# Design review: an antibody Fv against a Maritalea cupin

The binder covers a proline-rich loop near the target's N-terminus, the neighbouring strands and part of the C-terminal helix. This surface mixes exposed backbone, nonpolar side chains and basic residues. The target is a Cupin 2 conserved barrel domain-containing protein from Maritalea.

Target sequence: MRVKFDDLLEKLPGPATRKWPNGVWFAPAFNSDTLSVQLYTPKTGTYPTPPGVNIIYLAIRGRADVSISGVRHDMQIGDVVPVEADVPHEFVSFTSDFAVYVVFWRSLAQIKKREKAKAEAKRKAEENA

Starting Fv: VH: EVQLQQSGTVLARPGASVKMSCKASGYTFTDYIMHWVKQRPGQGLEWIGTINPSSGFTSYNQKFKGKAKLTAVTSASTAYMEVSSLTNEDSAVYYCTRESLKSDHGFDYWGQGTSVTVSS VL: DVLMTQTPLSLPVSLGDQASISCRSSQSVVDFGDDTYLEWYLQKPGQSPKLLIYKVSNRFSGVPDRFSGSGSGTDFTLKISRVEAEDLGVYYCFQYFFVPTFGGGTKLEIK

Predicted structure:
Amino acid sequence: MRVKFDDLLEKLPGPATRKWPNGVWFAPAFNSDTLSVQLYTPKTGTYPTPPGVNIIYLAIRGRADVSISGVRHDMQIGDVVPVEADVPHEFVSFTSDFAVYVVFWRSLAQIKKREKAKAEAKRKAEENA
Amino acid sequence: EVQLQQSGTVLARPGASVKMSCKASGYTFTDYIMHWVKQRPGQGLEWIGTINPSSGFTSYNQKFKGKAKLTAVTSASTAYMEVSSLTNEDSAVYYCTRESLKSDHGFDYWGQGTSVTVSS
Amino acid sequence: DVLMTQTPLSLPVSLGDQASISCRSSQSVVDFGDDTYLEWYLQKPGQSPKLLIYKVSNRFSGVPDRFSGSGSGTDFTLKISRVEAEDLGVYYCFQYFFVPTFGGGTKLEIK
């Protein structure tokens, strides 16, 4: 399977929704239980990221400054920026043409922790019913 | 008593445009996103696009870009859709439906639909 | 784009039967933050669609508890434990993690 950059770009912006009332500025290229790849073209500096998920940013077009734990890093075409789970970060400036692939992934340990937590929550919900 | 009252049946000629309305009542119009859905006779549902009435943001299914245009007039609590360059494939019932900005519900209320028939 | 495949296309039942409707997406519709963007709608003959289930398994207000939704990832099921006459119509699954897409529909009808 091949997903083209231009095809993803044509899908943006996605719909306004409760979570994204001014549109979805990312387009999923691939999505599974353990790995997700999205094209992201930010309009704001904040991209809410899920807890307990590792991130890799792959710069495709334009330029940005990303703040990771308060430290600014220049991000240019071809740059790879990994961000470990739950590390605070945001895009503090970017060119209007900036585009980045975002890879979300979980390690085996993170998968097992998540599955254990879901099973415990289900058991507690059944006990409280 | 939430209501989405859509404008009446349209009979149109090929190449014309139609602008239909969806008037909201019983709730705060700007607390909800408006969506539009197409249903051709005897067929399923197809999402057209959205408008956020408070910001004016719009987004469209790629299939309907250039075909449909969404607007809203907040003072009238009314959303509009214009469908242009009509062909027989545009003959359908068009629904408006809302999505809350404040709760995790889906499309909880739908208009009654506007039937559009395109004939030569 | 995501393809939403519903099975069966037509489901003839007797009143009081259990009914089960399947919806399969061509890709996972689970956001990595564990939100699942899948809903079920019923369109009765001559009416607009109505919301039944949101976020896979949550019944919308006023929906009877004989309706239940389940599933994850790419495979989702709507069950009706005892079909009543008011349940007849066309059922649609719907996802909006990707471009919002309805399934092709499943017509629930009397044998």
């Amino acid at each position: 399977m091949r997903v083209k950059f231009d095809d993803l770009l044509e899908k943006l912006p996605g719909p306004a929704t409760r979570k994204w009332p001014n549109g979805v500025w990312f387009a999923p290229a691939f999505n599974s239980d353990t790995l997700s790849v999205q094209l992201y073209t930010p309009k704001t500096g904040t991209y809410p990221t899920p807890p307990g998920v590792n991130i890799i940013y792959l710069a495709i077009r334009g330029r940005a400054d990303v703040s990771i734990s308060g430290v600014r890093h220049d991000m240019q075409i071809g740059d790879v920026v990994p961000v470990e789970a739950d590390v605070p970060h945001e895009f503090v400036s970017f060119t209007s043409d900036f585009a980045v692939y975002v890879v979300f992934w979980r390690s085996l340990a993170q998968i097992k922790k998540r599955e254990k937590a879901k099973a415990e929550a289900k058991r507690k919900a059944e006990e409280n019913a | 008593e939430v209501q989405l009252q859509q404008s009446g049946t349209v009979l149109a000629r090929p190449g014309a445009s139609v602008k239909m309305s969806c008037k909201a009542s019983g709730y705060t119009f700007t607390d909800y996103i408006m969506h539009w859905v197409k249903q051709r006779p005897g067929q399923g549902l197809e999402w057209i696009g959205t408008i956020n009435p408070s910001s004016g943001f719009t987004s469209y299914n790629q299939k309907f870009k250039g075909k449909a245009k969404l607007t809203a007039v907040t003072s009238a609590s009314t959303a509009y859709m214009e469908v242009s360059s009509l062909t027989n494939e545009d003959s359908a019932v068009y629904y408006c439906t809302r999505e809350s900005l404040k709760s995790d519900h889906g499309f909880d209320y739908w208009g009654q639909g506007t039937s559009v028939t395109v004939s030569s | 784009d995501v393809l939403m495949t519903q099975t069966p296309l037509s489901l003839p039942v007797s009143l009081g039967d259990q009914a089960s409707i399947s919806c399969r997406s061509s890709q996972s519709v689970v956001d990595f933050g564990d939100d699942t963007y899948l809903e079920w709608y019923l369109q009765k003959p001559g009416q607009s669609p109505k919301l039944l289930i949101y976020k896979v398994s949550n019944r919308f207000s006023g929906v009877p508890d004989r309706f239940s939704g389940s599933g994850s990832g790419t495979d989702f099921t709507l069950k009706i434990s005892r079909v009543e006459a008011e349940d007849l119509g066309v059922y649609y699954c719907f996802q909006y993690f990707f471009v919002p897409t309805f399934g092709g529909g499943t017509k629930l009808e009397i044998k």

Numbering is sequential along each chain and follows no antibody scheme. All structures and outcomes here are computed predictions, with no experimental measurement behind them. Each design is made from, and compared with, the best one so far, called the template.

## 1. Heavy 59, S to V

Mutating S to V at heavy position 59 is predicted to be very damaging. In CDR-H2, heavy S59 hydrogen-bonds to the backbone of target P13 and G14. Valine has no hydroxyl to offer, which may be why the mutant cannot be placed reliably on the target.

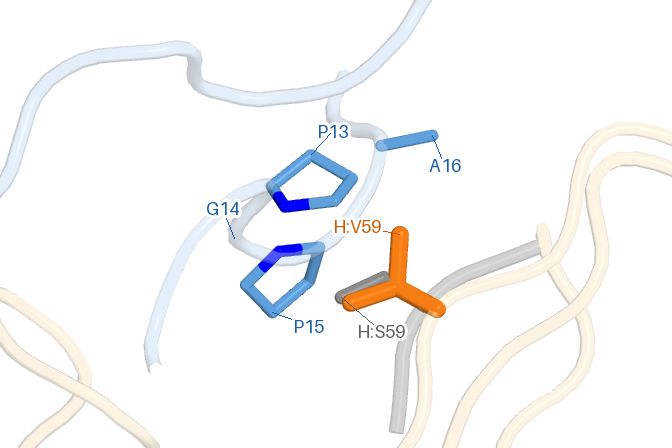
S to V at heavy position 59, with the old side chain in gray, the new one in orange and target P13, G14, P15 and A16 in blue. Throughout, dashed lines are the polar contacts of just the one model drawn; some don't hold up in repeat predictions, and the text doesn't count them.

## 2. Light 33, G to Y

With G to Y at light position 33, the design comes out far ahead in the prediction. The CDR-L1 glycine only grazes target P50, whereas tyrosine lies against target K19 and P50 and hydrogen-bonds to the backbone of T49. Filling this space appears to outweigh the loss of hydrogen bonds from heavy N52, S55 and S59, and heavy F57 and S59 also gain packing. This design becomes the template.

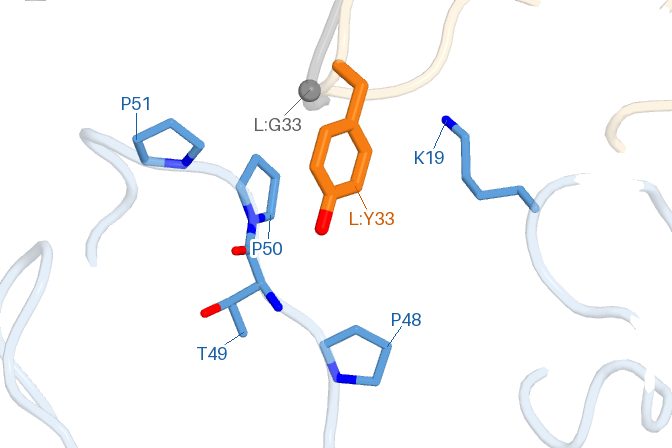
G to Y at light position 33, with target K19 and P48 to P51.

## 3. Heavy 101, L to Q

L to Q at heavy position 101 ranks far lower than the template. The CDR-H3 leucine rests on target A16 and T17, while glutamine only brushes target R18 and P21. Losing that nonpolar fit probably contributes, as may the hydrogen bonds lost from light S28 and Y37.

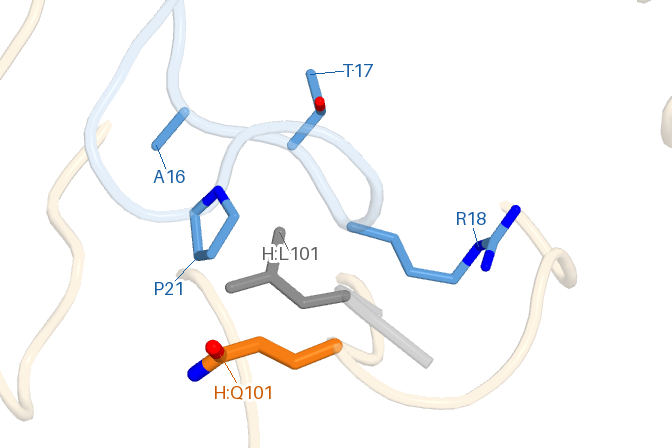
L to Q at heavy position 101, with target A16, T17, R18 and P21.

## 4. Heavy 59, S to V

S to V at heavy position 59, now alongside light Y33, underperforms badly in silico. In this template the serine bonds to the backbone of target P13 and fits against G14 and P15. Valine again yields no dependable complex, so the added tyrosine apparently cannot compensate.

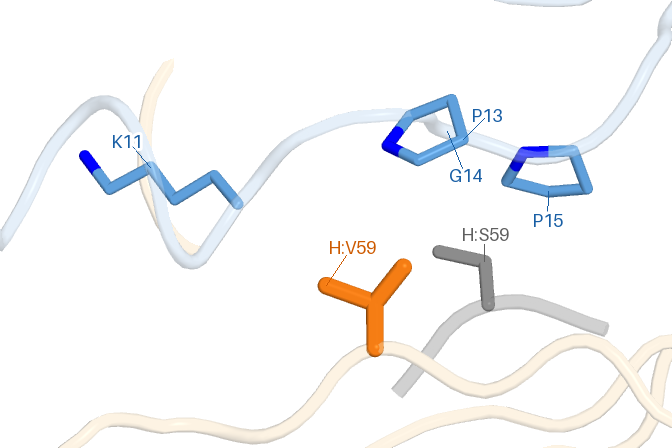
S to V at heavy position 59, with target K11, P13, G14 and P15.

## 5. Light 32, F to L

Changing F to L at light position 32 is expected to hurt greatly. The phenylalanine nestles among target D33 to S36, P50, V53 and F104 to R106. Leucine keeps the backbone hydrogen bond to target R106, but its packing shrinks to P50 and F104. A smaller aliphatic side chain seems unable to fill this pocket.

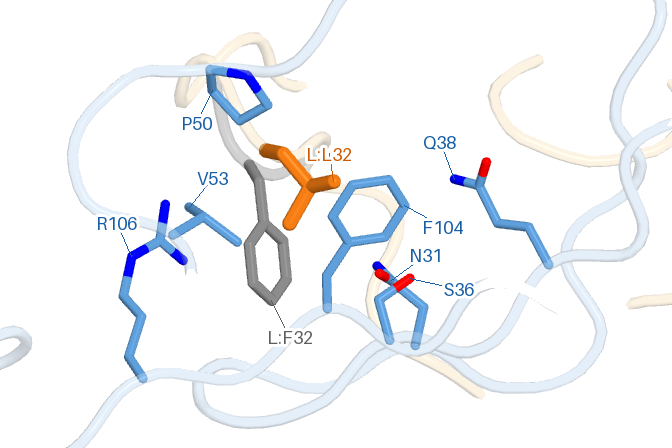
F to L at light position 32, with target S36, P50, V53, F104 and R106.

## 6. Light 32, F to S

The design with F to S at light position 32 falls far behind in the prediction. Its placement is too uncertain for new contacts to be read. Small, polar serine presumably leaves empty the largely hydrophobic pocket that the ring occupies.

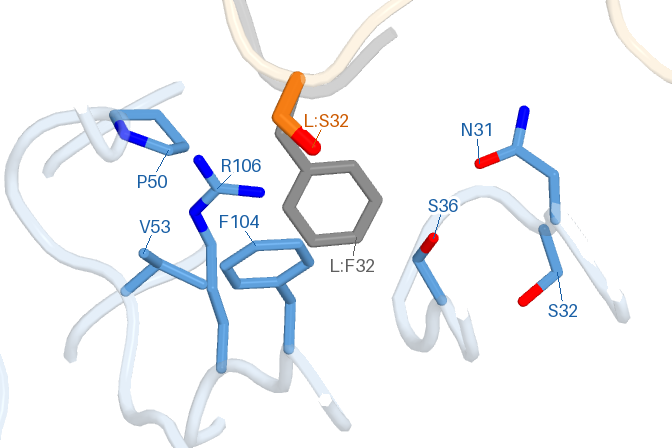
F to S at light position 32, with target S36, P50, V53, F104 and R106.

## 7. Heavy 104, D to E

D to E at heavy position 104 ranks lower than the template. Both acids form a salt bridge from CDR-H3 to target R18, so the contacts do not explain the drop. The longer glutamate may be harder to hold in place.

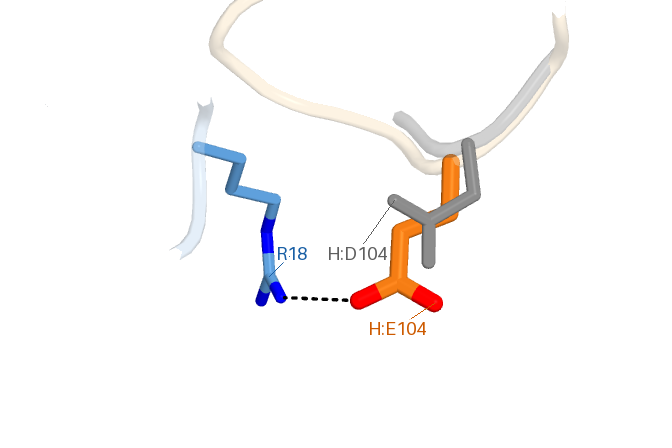
D to E at heavy position 104, with target R18.

## 8. Light 34, D to I

At light position 34, D to I is predicted to be strongly damaging. Aspartate forms salt bridges with target R106 and R114, whereas isoleucine scarcely reaches R114. The likely cost is that the arginines lose a complementary charge and get almost no packing in return.

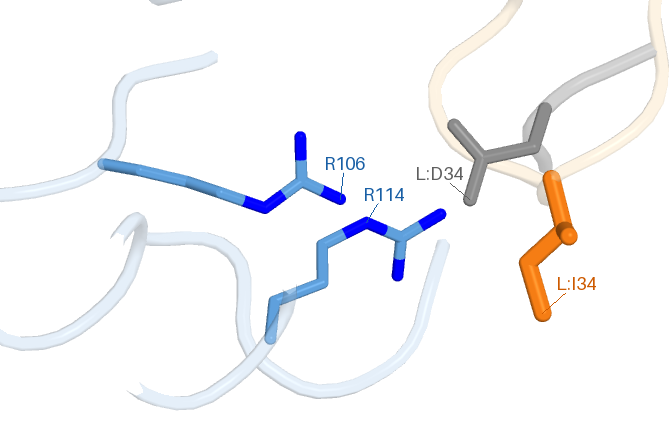
D to I at light position 34, with target R106 and R114.

## 9. Light 28, S to P

S to P at light position 28 underperforms by a wide margin in silico. Serine hydrogen-bonds through its backbone to target N31 and sits against target S32, while proline makes no lasting contact. Proline lacks an amide hydrogen and restricts the backbone, and either could disrupt this pairing.

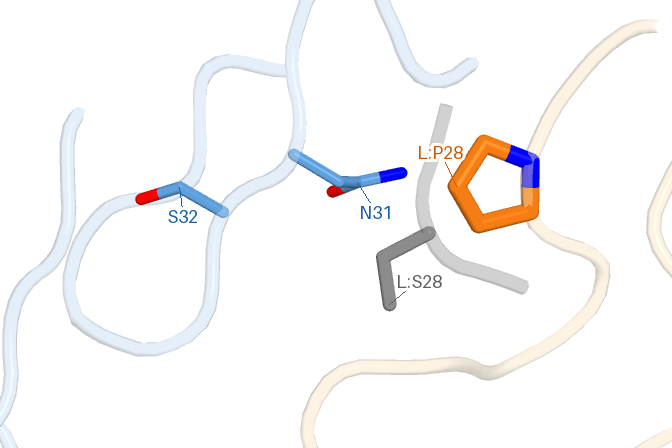
S to P at light position 28, with target N31 and S32.

## 10. Heavy 59, S to G

Mutating S to G at heavy position 59 is expected to hurt severely. Serine engages target P13 to P15, but glycine gives no trustworthy binding arrangement. Since both glycine and valine fare poorly, the missing hydroxyl is a likelier common cause than crowding.

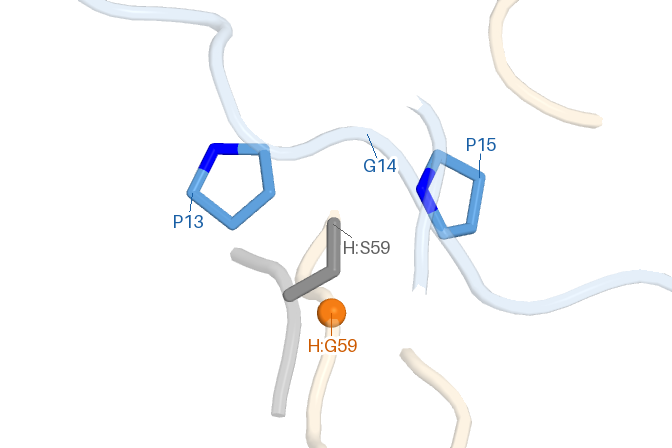
S to G at heavy position 59, with target P13, G14 and P15.

## 11. Light 98, F to M

With F to M at light position 98, the design ranks much lower. Either residue contacts target P28 from CDR-L3, so the local contacts leave the gap unexplained. A flat aromatic face may suit the proline ring better than a flexible chain does. CDR-H2 also trades packing on target G14 and P15 for hydrogen bonds to P21 and N22.

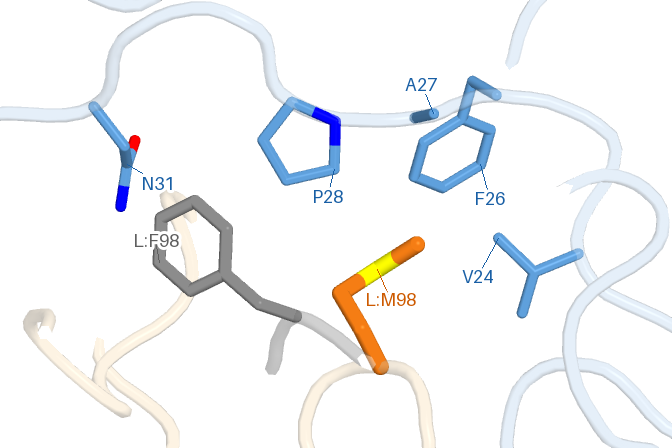
F to M at light position 98, with target F26, A27, P28 and N31.

## 12. Heavy 101, L to V

L to V at heavy position 101 comes out far behind in the prediction. Like glutamine, valine gives up leucine's packing against target A16 and T17 and only skims R18 and P21. Because valine is also nonpolar, leucine's reach and shape seem to matter beyond hydrophobicity.

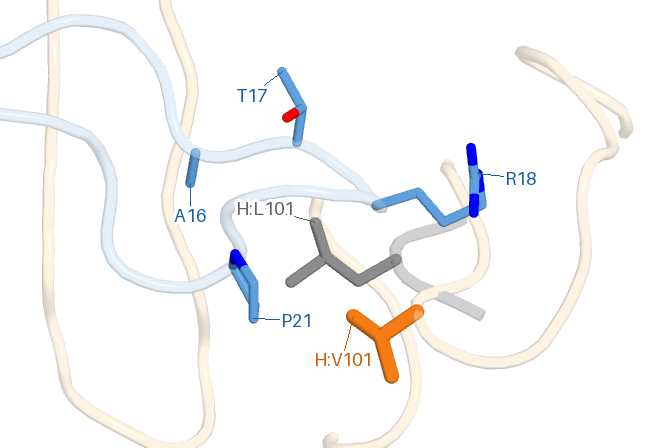
L to V at heavy position 101, with target A16, T17, R18 and P21.

## 13. Light 31, D to Y

Changing D to Y at light position 31 is predicted to be highly damaging. Aspartate pairs with the charge of target K19, whereas tyrosine leans on target N31. The new packing seems a poor exchange for the salt bridge, although heavy-chain contacts shift too.

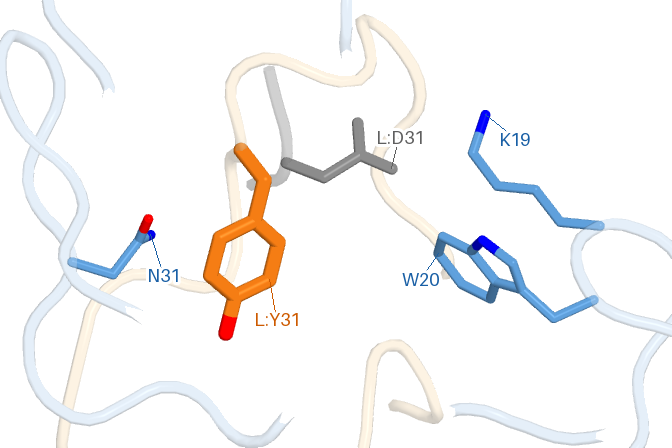
D to Y at light position 31, with target K19, W20 and N31.

## 14. Light 31, D to N

D to N at light position 31 greatly underperforms the template in silico. Asparagine is similar in size but neutral, and it keeps no steady hold on target K19 or its neighbours, suggesting that charge matters. Light Y33 also loses its bond to target T49, and light D34 its bridge to target R106.

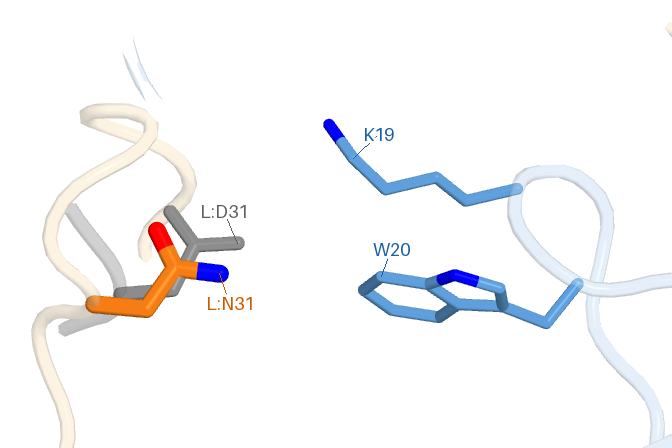
D to N at light position 31, with target K19 and W20.

## 15. Light 31, D to E

The design carrying D to E at light position 31 ranks far lower. Glutamate retains the charge, yet loses the bridge to target K19 and finds no consistent partner. Taken with tyrosine and asparagine, this suggests that the site needs a negative charge at aspartate's shorter reach.

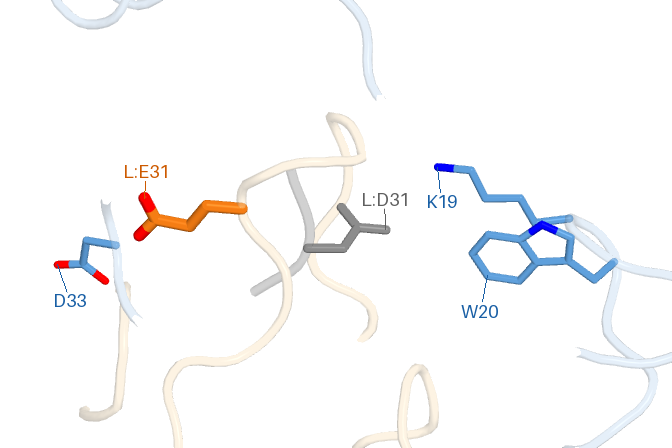
D to E at light position 31, with target K19, W20 and D33.

## 16. Light 30, V to N

V to N at light position 30 outperforms the template in silico. Both residues hydrogen-bond through their backbone to target N31, so the direct contacts offer no explanation. Nearby, light Y33 gains a hydrogen bond to the backbone of target P48, hinting that asparagine helps CDR-L1 settle. The mutation is kept.

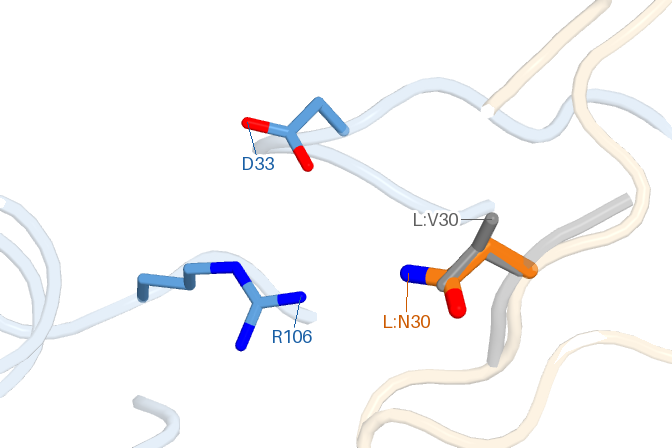
V to N at light position 30, with target D33 and R106.

## The resulting Fv

Design 16 is the best overall and ranks far higher than the start, with a confidently predicted interface. It carries G to Y at light position 33 and V to N at light position 30, and its heavy chain is unchanged.

Final Fv: VH: EVQLQQSGTVLARPGASVKMSCKASGYTFTDYIMHWVKQRPGQGLEWIGTINPSSGFTSYNQKFKGKAKLTAVTSASTAYMEVSSLTNEDSAVYYCTRESLKSDHGFDYWGQGTSVTVSS VL: DVLMTQTPLSLPVSLGDQASISCRSSQSVNDFYDDTYLEWYLQKPGQSPKLLIYKVSNRFSGVPDRFSGSGSGTDFTLKISRVEAEDLGVYYCFQYFFVPTFGGGTKLEIK

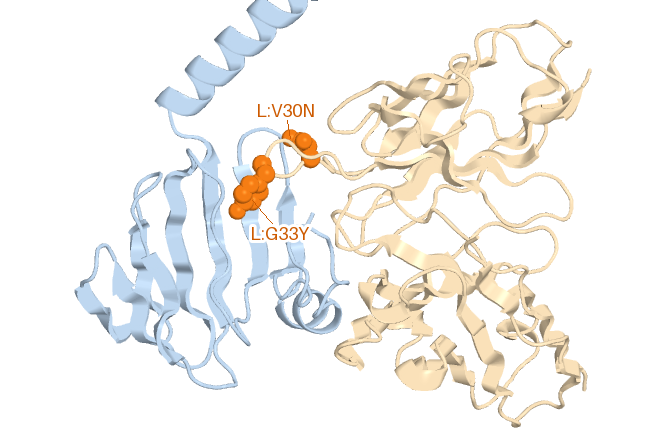
The whole final complex, with the target in pale blue, the binder in pale orange and the side chains of light N30 and Y33 as orange spheres.

## What this target wants from a binder

The predictions favor a CDR-L1 that combines aromatic packing with well-placed acids. Light F32 fills the pocket around target V53 and F104, and light Y33 covers target K19 and T49 to P51 while bonding to the backbone there. Aspartates at light positions 31 and 34 meet target K19 and the R106 and R114 pair, respectively. Serine at light 28 allows backbone pairing with target N31, and asparagine is preferred to valine at light 30.

Elsewhere, the predictions favor serine's small hydroxyl at heavy 59 against target P13 to P15, and leucine at heavy 101 against target A16 and T17. They also prefer aspartate at heavy 104 for target R18, and phenylalanine at light 98 over target P28.

They argue against replacing these aromatic rings, neutralizing the CDR-L1 acids, putting proline at light 28 or removing the hydroxyl at heavy 59. Even conservative changes such as D to E and L to V rank lower at the positions tried, so side-chain length and shape appear to count alongside chemical class.